A binder for this site on the DUF1937 family protein from Azospirillum faces a mixed chemical problem. It must cover a helical surface of alanine, leucine and methionine while accommodating lysine and glutamate, whose charges are costly to remove from water.

Target sequence: MSFWYLATPYSLYAGGIDAAFRAACEQAAILLRSGIAVLSPIAHSHPISIHGGIDPLSHAIWLKADAPFMAAANGLIVCKLPGWTESYGVAEEIKAFEAMGKRVHYMQPGVVPAALLPDPEVLTATTCPLEMLG

Starting minibinder, 63 residues: PDYEGMDPVDFAIAMVKDYGLDLDNKEFLEMMIFIAELYEEAGEDDIDDEEIIEETLKEFGLN

Predicted structure:
């Protein structure tokens, strides 16, 4: 079992880092509902920084926190939220994953990449009416 | 060739190419972190690219 690493913009996102956090969560949820195992580093790190009192601008701390997940991930999914081309974090993730020889997939917000979907039977075999009645 | 102004990930990539480093993914990420830590240690002080390269090669160096 493995997972994909989800890249979305953060520090320069329009509306601020809380909006960036919500957008990351929304995109991660869309992927998860479609059966794609994904980890959003922003969904992980943002609440820790806010509630744990860690400087969200400490590059080395967050790089250290993210590195084990980057090493374990199958590859990268880049969600093209507004400002993604100007995001330092997204650019860093793309460069690192390409340097590791891992695949980088791109998606429009809200649009699940079909090539990443698990077996369609998993998604469409939600319930067997007989099993629900048992 | 010109390491000046590179962020830690670009610096790490350039070093792999320039020095022929044979790193697995974990080692590459560790080197990237090491360079980022050197940058943070320097803060606003200028840190010499040659010093970063020398320290990084000592830690992750050629065979």
């Amino acid at each position: 079992m493995s997972f994909w690493y989800l890249a979305t913009p953060y520090s320069l996102y329009a509306g601020g880092i809380d909006a960036a956090f919500r957008a990351a969560c929304e995109q991660a949820a869309i992927l998860l509902r479609s059966g794609i195992a994904v980890l959003s580093p922003i969904a992980h790190s943002h609440p820790i920084s806010i509630h744990g009192g860690i400087d969200p601008l400490s590059h080395a701390i967050w790089l250290k926190a993210d590195a084990p997940f980057m090493a374990a991930a199958n590859g990268l999914i880049v969600c093209k939220l507004p400002g993604w081309t100007e995001s330092y974090g997204v650019a860093e993730e793309i460069k690192a994953f390409e340097a590791m020889g891992k695949r980088v997939h791109y998606m429009q917000p809200g649009v699940v990449p079909a090539a990443l979907l698990p077996d369609p039977e998993v998604l469409t075999a939600t319930t067997c009416p007989l099993e629900m009645l048992g | 060739p010109d390491y000046e102004g590179m962020d830690p990930v670009d610096f790490a990539i350039a070093m792999v190419k320039d020095y022929g480093l044979d790193l697995d993914n974990k080692e590459f990420l560790e080197m990237m972190i090491f360079i980022a830590e050197l940058y943070e240690e320097a803060g606003e002080d200028d840190i010499d690219d040659e010093e970063i390269i020398e320290e990084t090669l000592k830690e992750f160096g050629l065979n």

All structures here are modelled, and their effects on binding are computed rather than measured. Every edit is to the binder, and each design is compared with the best so far, called the working design.

Problem: Would D10A with E37D leave the binder holding the target any differently?

Solution: Yes, it is predicted to bind more weakly. Binder Asp10 and Glu37 form salt bridges with target Lys95 and Lys64, respectively. Alanine has no charge, aspartate has less reach, and both bridges disappear. Either loss could explain the result.

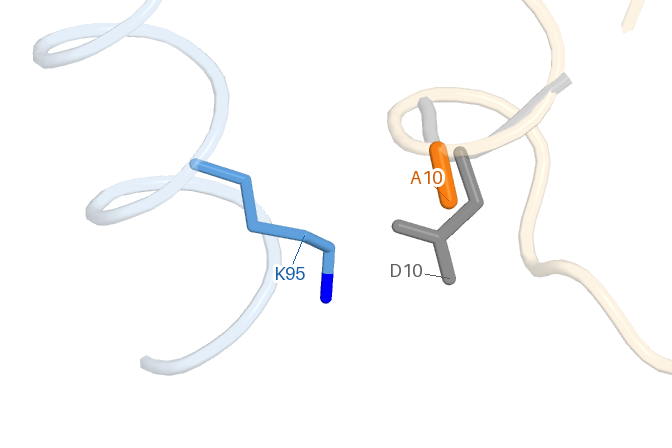
D10A beside target Lys95, with the old side chain gray, the new one orange and the target blue. Each close-up shows one of several predicted models, with close polar atoms joined by dashes; some don't hold up in repeat predictions, and the text doesn't count them.

Problem: How would binding shift if the binder took on Y19F and I33V?

Solution: It is predicted to strengthen greatly, and this becomes the working design. Val33, in the binder's second helix, keeps isoleucine's contacts with target Leu63 and Lys64, while binder Ala36 now meets target Ala60. The smaller side chain may let the helix settle closer. Binder position 19 has no lasting target contact before or after, but could contribute indirectly.

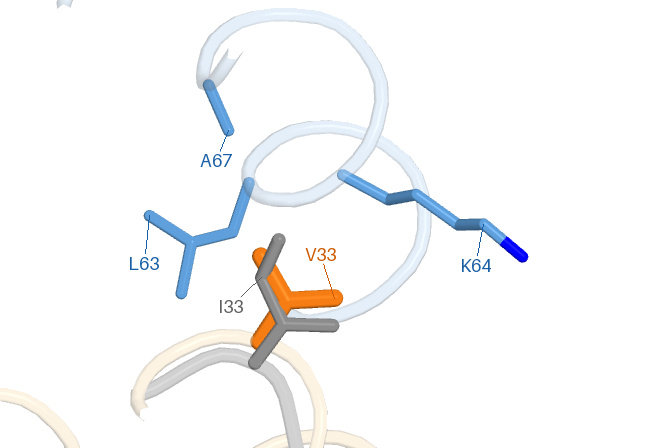
I33V with target Leu63, Lys64 and Ala67.

Problem: Would M32W with V33F strengthen the binder's grip?

Solution: No, the modelled grip weakens. Trp32 keeps target Leu63 and adds Met70, Glu92 and Ala96, while Phe33 trades target Lys64 for Ala67. However, binder Pro8 and Ala36 lose target His59 and Ala60, suggesting that the added bulk props that end of the interface open.

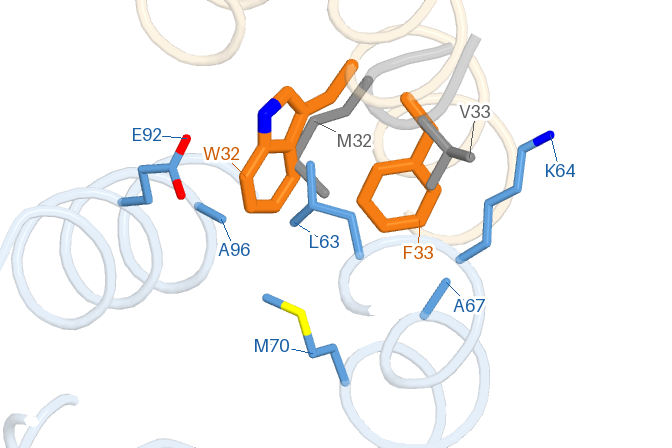
V33F and M32W among target Leu63, Ala67, Met70 and Ala96.

Problem: True or false: relative to the working design, D10F with L29M would favor binding.

Solution: False; predicted binding is far weaker, and the binder cannot be placed reliably. The edits remove the charge that pairs with target Lys95 and replace the leucine nestled among target Ala67, Met70, Ala71 and Met100. Either could be responsible.

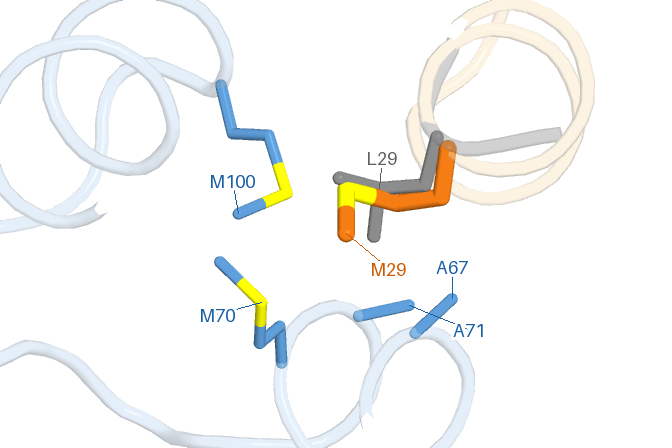
L29M with target Ala67, Met70, Ala71 and Met100.

Problem: Does V16R with E44Y bring about stronger binding?

Solution: No; computed binding roughly matches the working design, which stays. Neither original residue touches the target consistently. Arg16 now hydrogen-bonds to the backbone of target Ala99, and loop residue Tyr44 grazes target His59 and Ala60. Extra contacts need not bring a net gain.

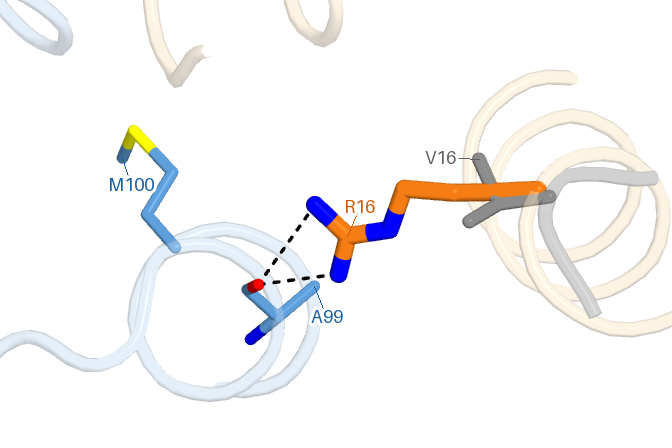
V16R beside target Ala99 and Met100.

Problem: Should the design with V9D and M32W be considered a downgrade?

Solution: Yes, a large predicted downgrade. Val9, in the binder's first helix, rests against target Glu92, Lys95 and Ala96. Aspartate pairs with that lysine but puts negative charge beside the glutamate, and binder Asp7 loses its own bridge to the lysine. Repulsion is a plausible cause, though bulky Trp32 also reaches target Glu92 and Ala96.

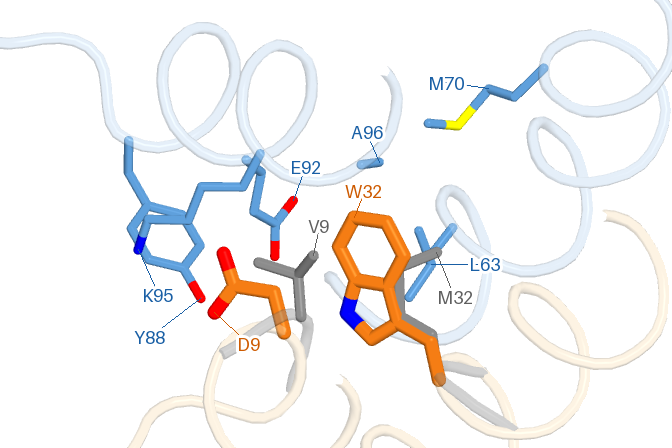
V9D and M32W near target Leu63, Glu92, Lys95 and Ala96.

Problem: Would V9N with M32F make any difference to binding?

Solution: Yes, it is expected to be much weaker, and no dependable bound arrangement emerges. Asparagine makes a nonpolar contact position polar, while phenylalanine puts a rigid ring where flexible methionine meets target Leu63. Their effects cannot be separated.

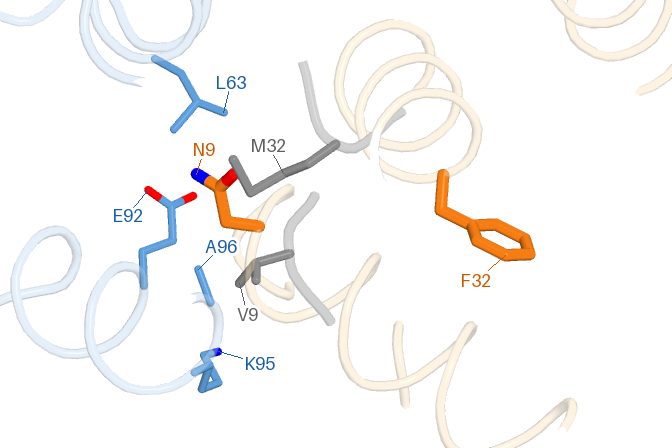
V9N and M32F, laid onto the earlier design's pose, with target Leu63, Glu92, Lys95 and Ala96.

Problem: How would binding respond to D10Q and N25L?

Solution: It is predicted to weaken sharply, with the binder's placement left uncertain. Neutral glutamine cannot keep the salt bridge to target Lys95, and leucine replaces a polar side chain beside target Met100. Suspicion again falls on losing binder Asp10, although that edit is not isolated.

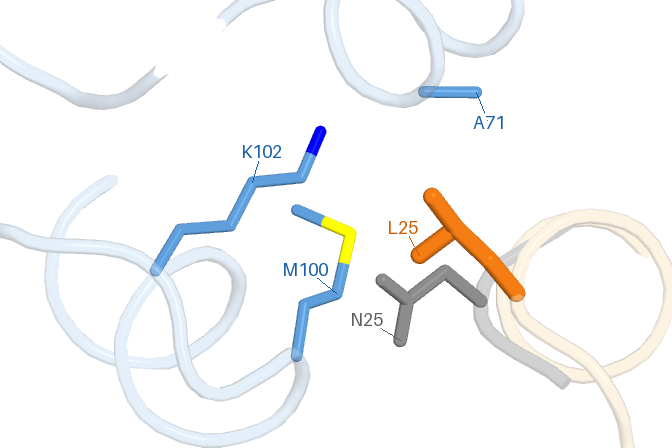
N25L near target Ala71, Met100 and Lys102.

Problem: Would P8T with V9Q tighten the hold on the target?

Solution: No, the computed hold is far weaker. Thr8 keeps proline's contact with target His59, but Gln9 loses valine's contact with target Ala96, which binder Met32 now touches. As with aspartate and asparagine, a polar side chain may suit binder position 9 poorly.

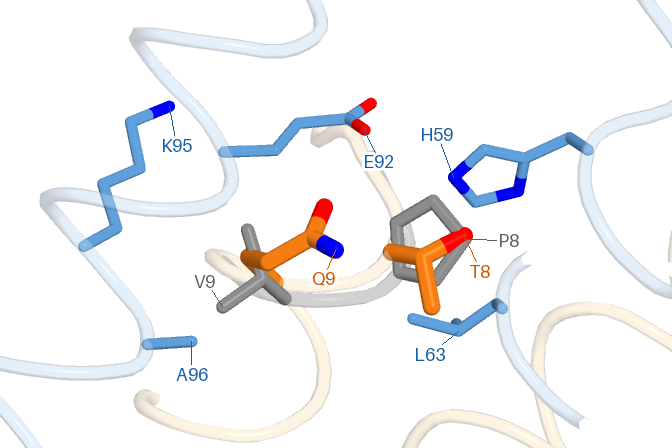
V9Q and P8T with target His59, Glu92, Lys95 and Ala96.

Problem: True or false: D7S with A12M would favor binding.

Solution: True, by prediction, and both edits join the working design. Binder loop residue Asp7 bridges to target Lys95 but sits near negatively charged Glu92. Serine instead hydrogen-bonds to that glutamate and touches target Tyr88. This may relieve repulsion, although binder Asp10 now lies near the same glutamate. Binder Met12, like the alanine before it, makes no stable target contact, so its share is unclear.

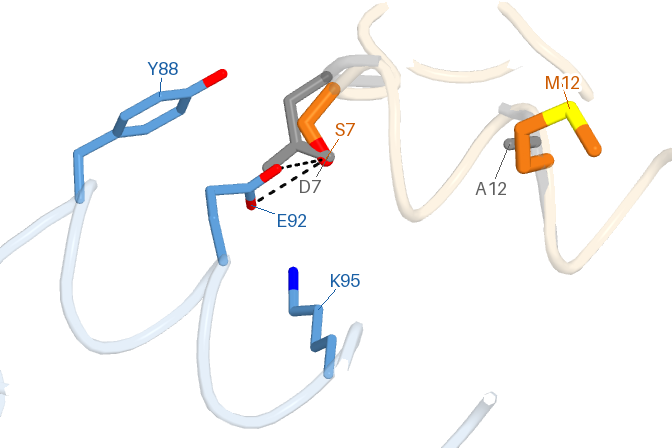
D7S and A12M with target Tyr88, Glu92 and Lys95.

Problem: Does L29K with A36L produce stronger binding than the working design?

Solution: No, modelled binding weakens greatly, and no trustworthy complex results. Lysine would bring charge into the nonpolar patch around target Met70 and Met100, while leucine could crowd the spot where binder Ala36 meets target Ala60.

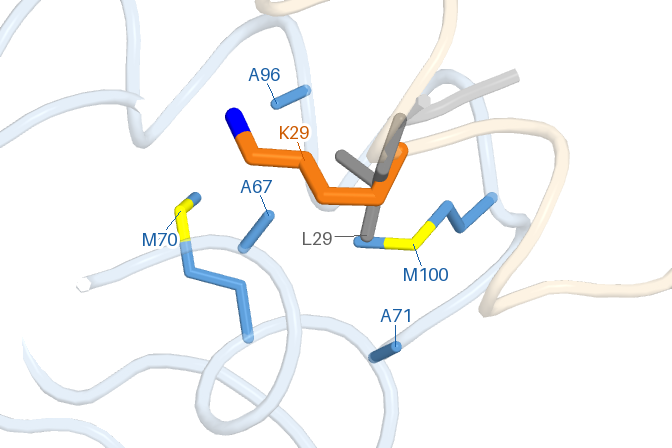
L29K among target Ala67, Met70, Ala71 and Met100.

Problem: Is the design with K26V and I52V a downgrade?

Solution: Yes, a predicted downgrade. Neither original residue holds the target; Val26 only brushes target Ala71, and Val52, in the binder's third helix, stays unengaged. Binder Ser7 loses target Tyr88, yet new hydrogen bonds appear. The contacts do not explain this result.

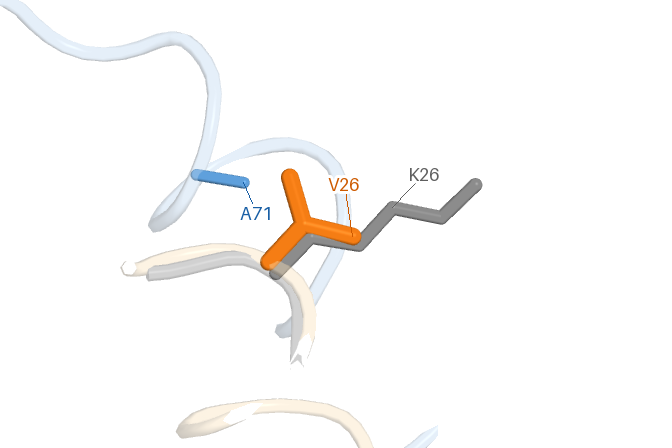
K26V beside target Ala71.

Problem: Would N25T with A36S leave binding any different?

Solution: Yes, weaker in the prediction. Thr25 keeps target Met100 and adds Ala71, and Ser36 still meets target Ala60. Serine's hydroxyl may be poorly satisfied against a methyl group, but the contacts show no obvious loss.

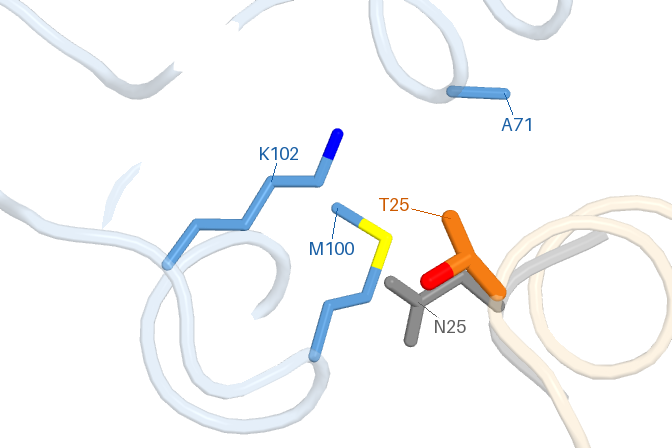
N25T with target Ala71, Met100 and Lys102.

Problem: How would binding shift with L29F and E40G?

Solution: It is expected to weaken greatly. Phe29 exchanges target Ala67 for Ala96. Gly40 gives up glutamate's contacts with target Ser58 and Ala60, and binder Ala36 also leaves that alanine. The ring may displace the second helix, and flexible glycine may destabilize it.

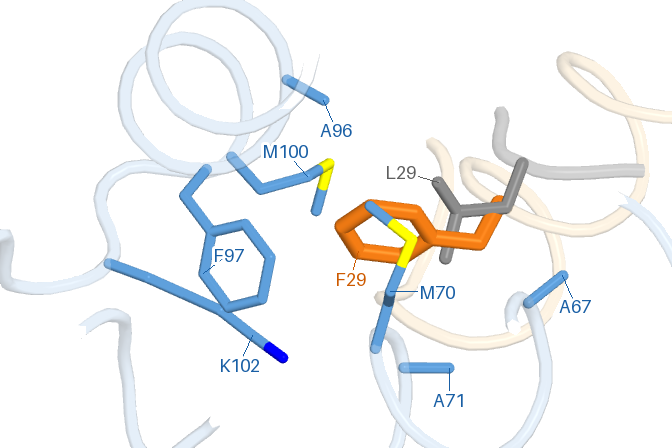
L29F among target Ala67, Met70, Ala71, Ala96 and Met100.

Problem: Would P1S with V16R strengthen the grip?

Solution: Yes, predicted binding strengthens, and both edits are carried forward. Unlike valine, Arg16 reaches the backbone of target Ala99 to donate a hydrogen bond. Binder position 1 remains without a lasting contact, and Ser7 loses target Tyr88. Arginine is a tempting explanation, but it brought no net gain alongside E44Y, so the accompanying edits seem to matter.

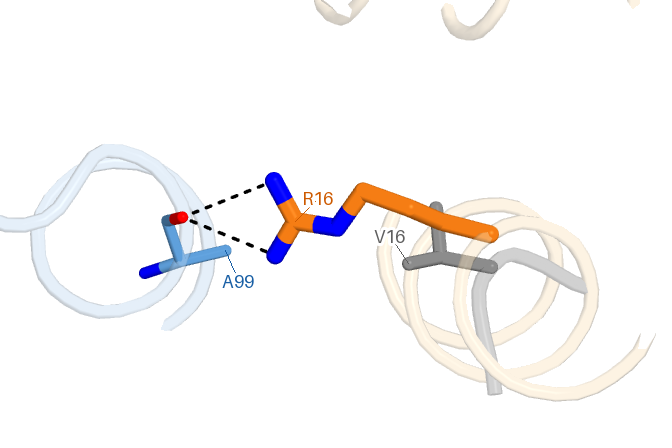
V16R beside target Ala99.

Problem: True or false: V33M with E40L would favor binding.

Solution: False; computed binding is far weaker. Met33 trades target Leu63 for Ala67. Leu40 still touches target Ala60, but binder Ala36 no longer does. That contact is also absent with isoleucine or phenylalanine at binder position 33, suggesting that side chains larger than valine hold the helix away.

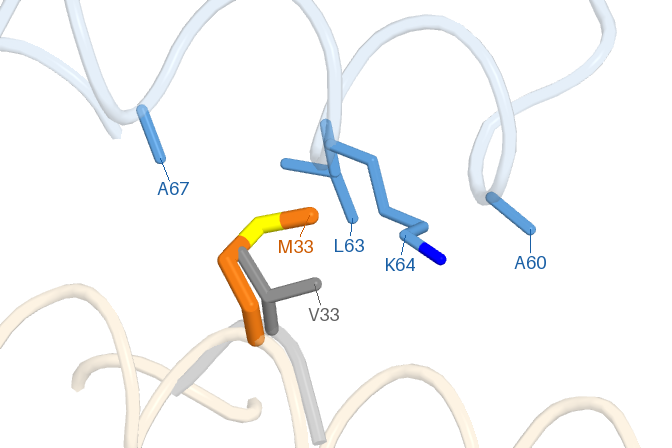
V33M with target Ala60, Leu63, Lys64 and Ala67.

Problem: Does I13Q with E40V lead to stronger binding?

Solution: No, predicted binding weakens. Gln13 still meets target Ala99, but is more polar than isoleucine and probably a poorer match. Val40 only skims target Ala60, where the longer glutamate rests against it.

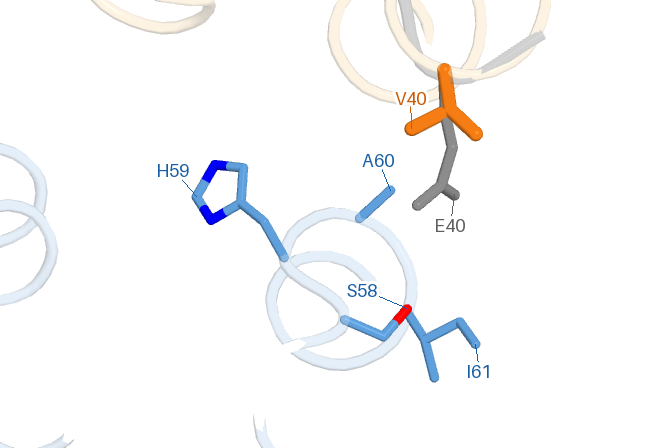
E40V near target Ser58, His59, Ala60 and Ile61.

Problem: Should N25R with A36S count as a step down from the working design?

Solution: Yes, a modelled step down. Arg25 keeps target Met100, hydrogen-bonds to its backbone and reaches Lys102, while Ser36 stays on target Ala60. Serine is shared with an earlier setback and may be the cost, though arginine beside lysine could also be unfavorable.

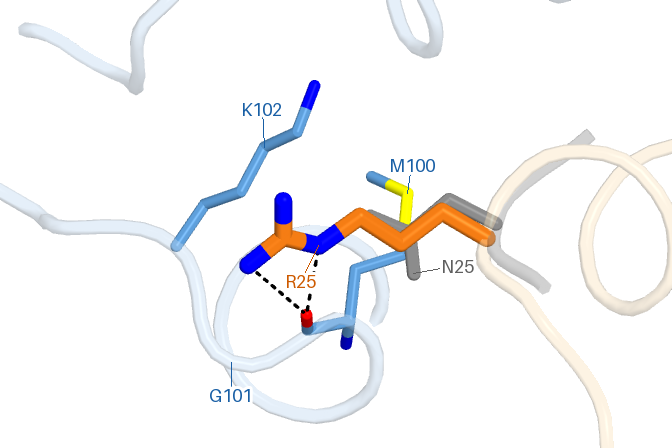
N25R with target Met100, Gly101 and Lys102.

Problem: Would N25H with L29I change how well the binder holds?

Solution: Yes, it is predicted to hold much more weakly. His25 gains a hydrogen bond to the backbone of target Met100 and touches Lys102. Ile29 keeps all of leucine's partners, yet binder Ala36 loses target Ala60. Branching nearer the backbone may alter how the helix sits, though histidine could share the blame.

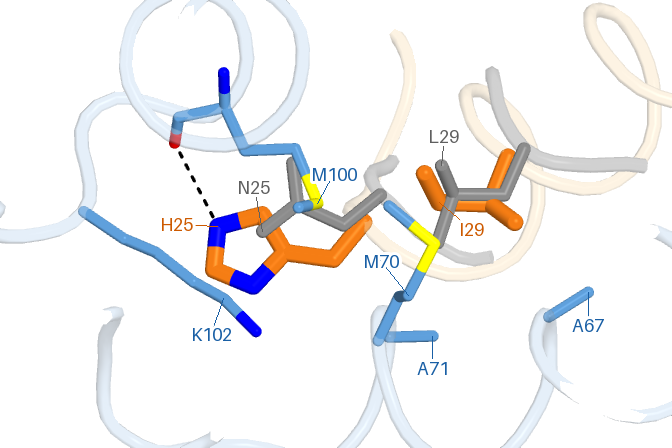
L29I and N25H with target Ala67, Met70, Ala71, Met100 and Lys102.

The best design overall carries P1S, D7S, A12M, V16R, Y19F and I33V. It has a confidently modelled interface and is predicted to bind far better than the start.

Final sequence: SDYEGMSPVDFMIAMRKDFGLDLDNKEFLEMMVFIAELYEEAGEDDIDDEEIIEETLKEFGLN

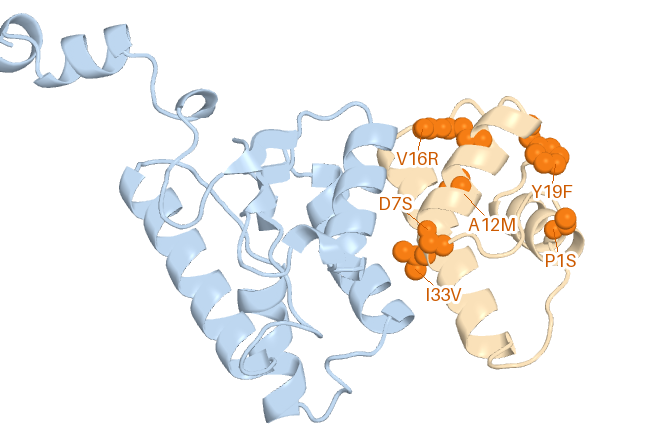
The final complex, with the target pale blue, the binder pale orange and side chains that differ from the start as orange spheres.

For this target, the predictions favor a closely fitted nonpolar center. On the binder's second helix, Leu29 covers the patch around target Met70 and Met100, Met32 and compact Val33 meet target Leu63, and small Ala36 sits against target Ala60. On the first helix, Val9 and Ile13 cover target Ala96 and Ala99.

Around that center, they favor matched polar groups: binder Asp10 and Glu37 opposite target Lys95 and Lys64, neutral Ser7 beside target Glu92, and possibly Arg16 reaching the backbone of target Ala99. No design replacing binder Asn25 or Glu40 improves.

Because the edits come in pairs, these individual preferences are inferences. They argue against extra bulk at binder positions 32, 33 and 36, polar groups at 9, 13 and 36, reshaping Leu29, and giving up the salt bridges of Asp10 and Glu37.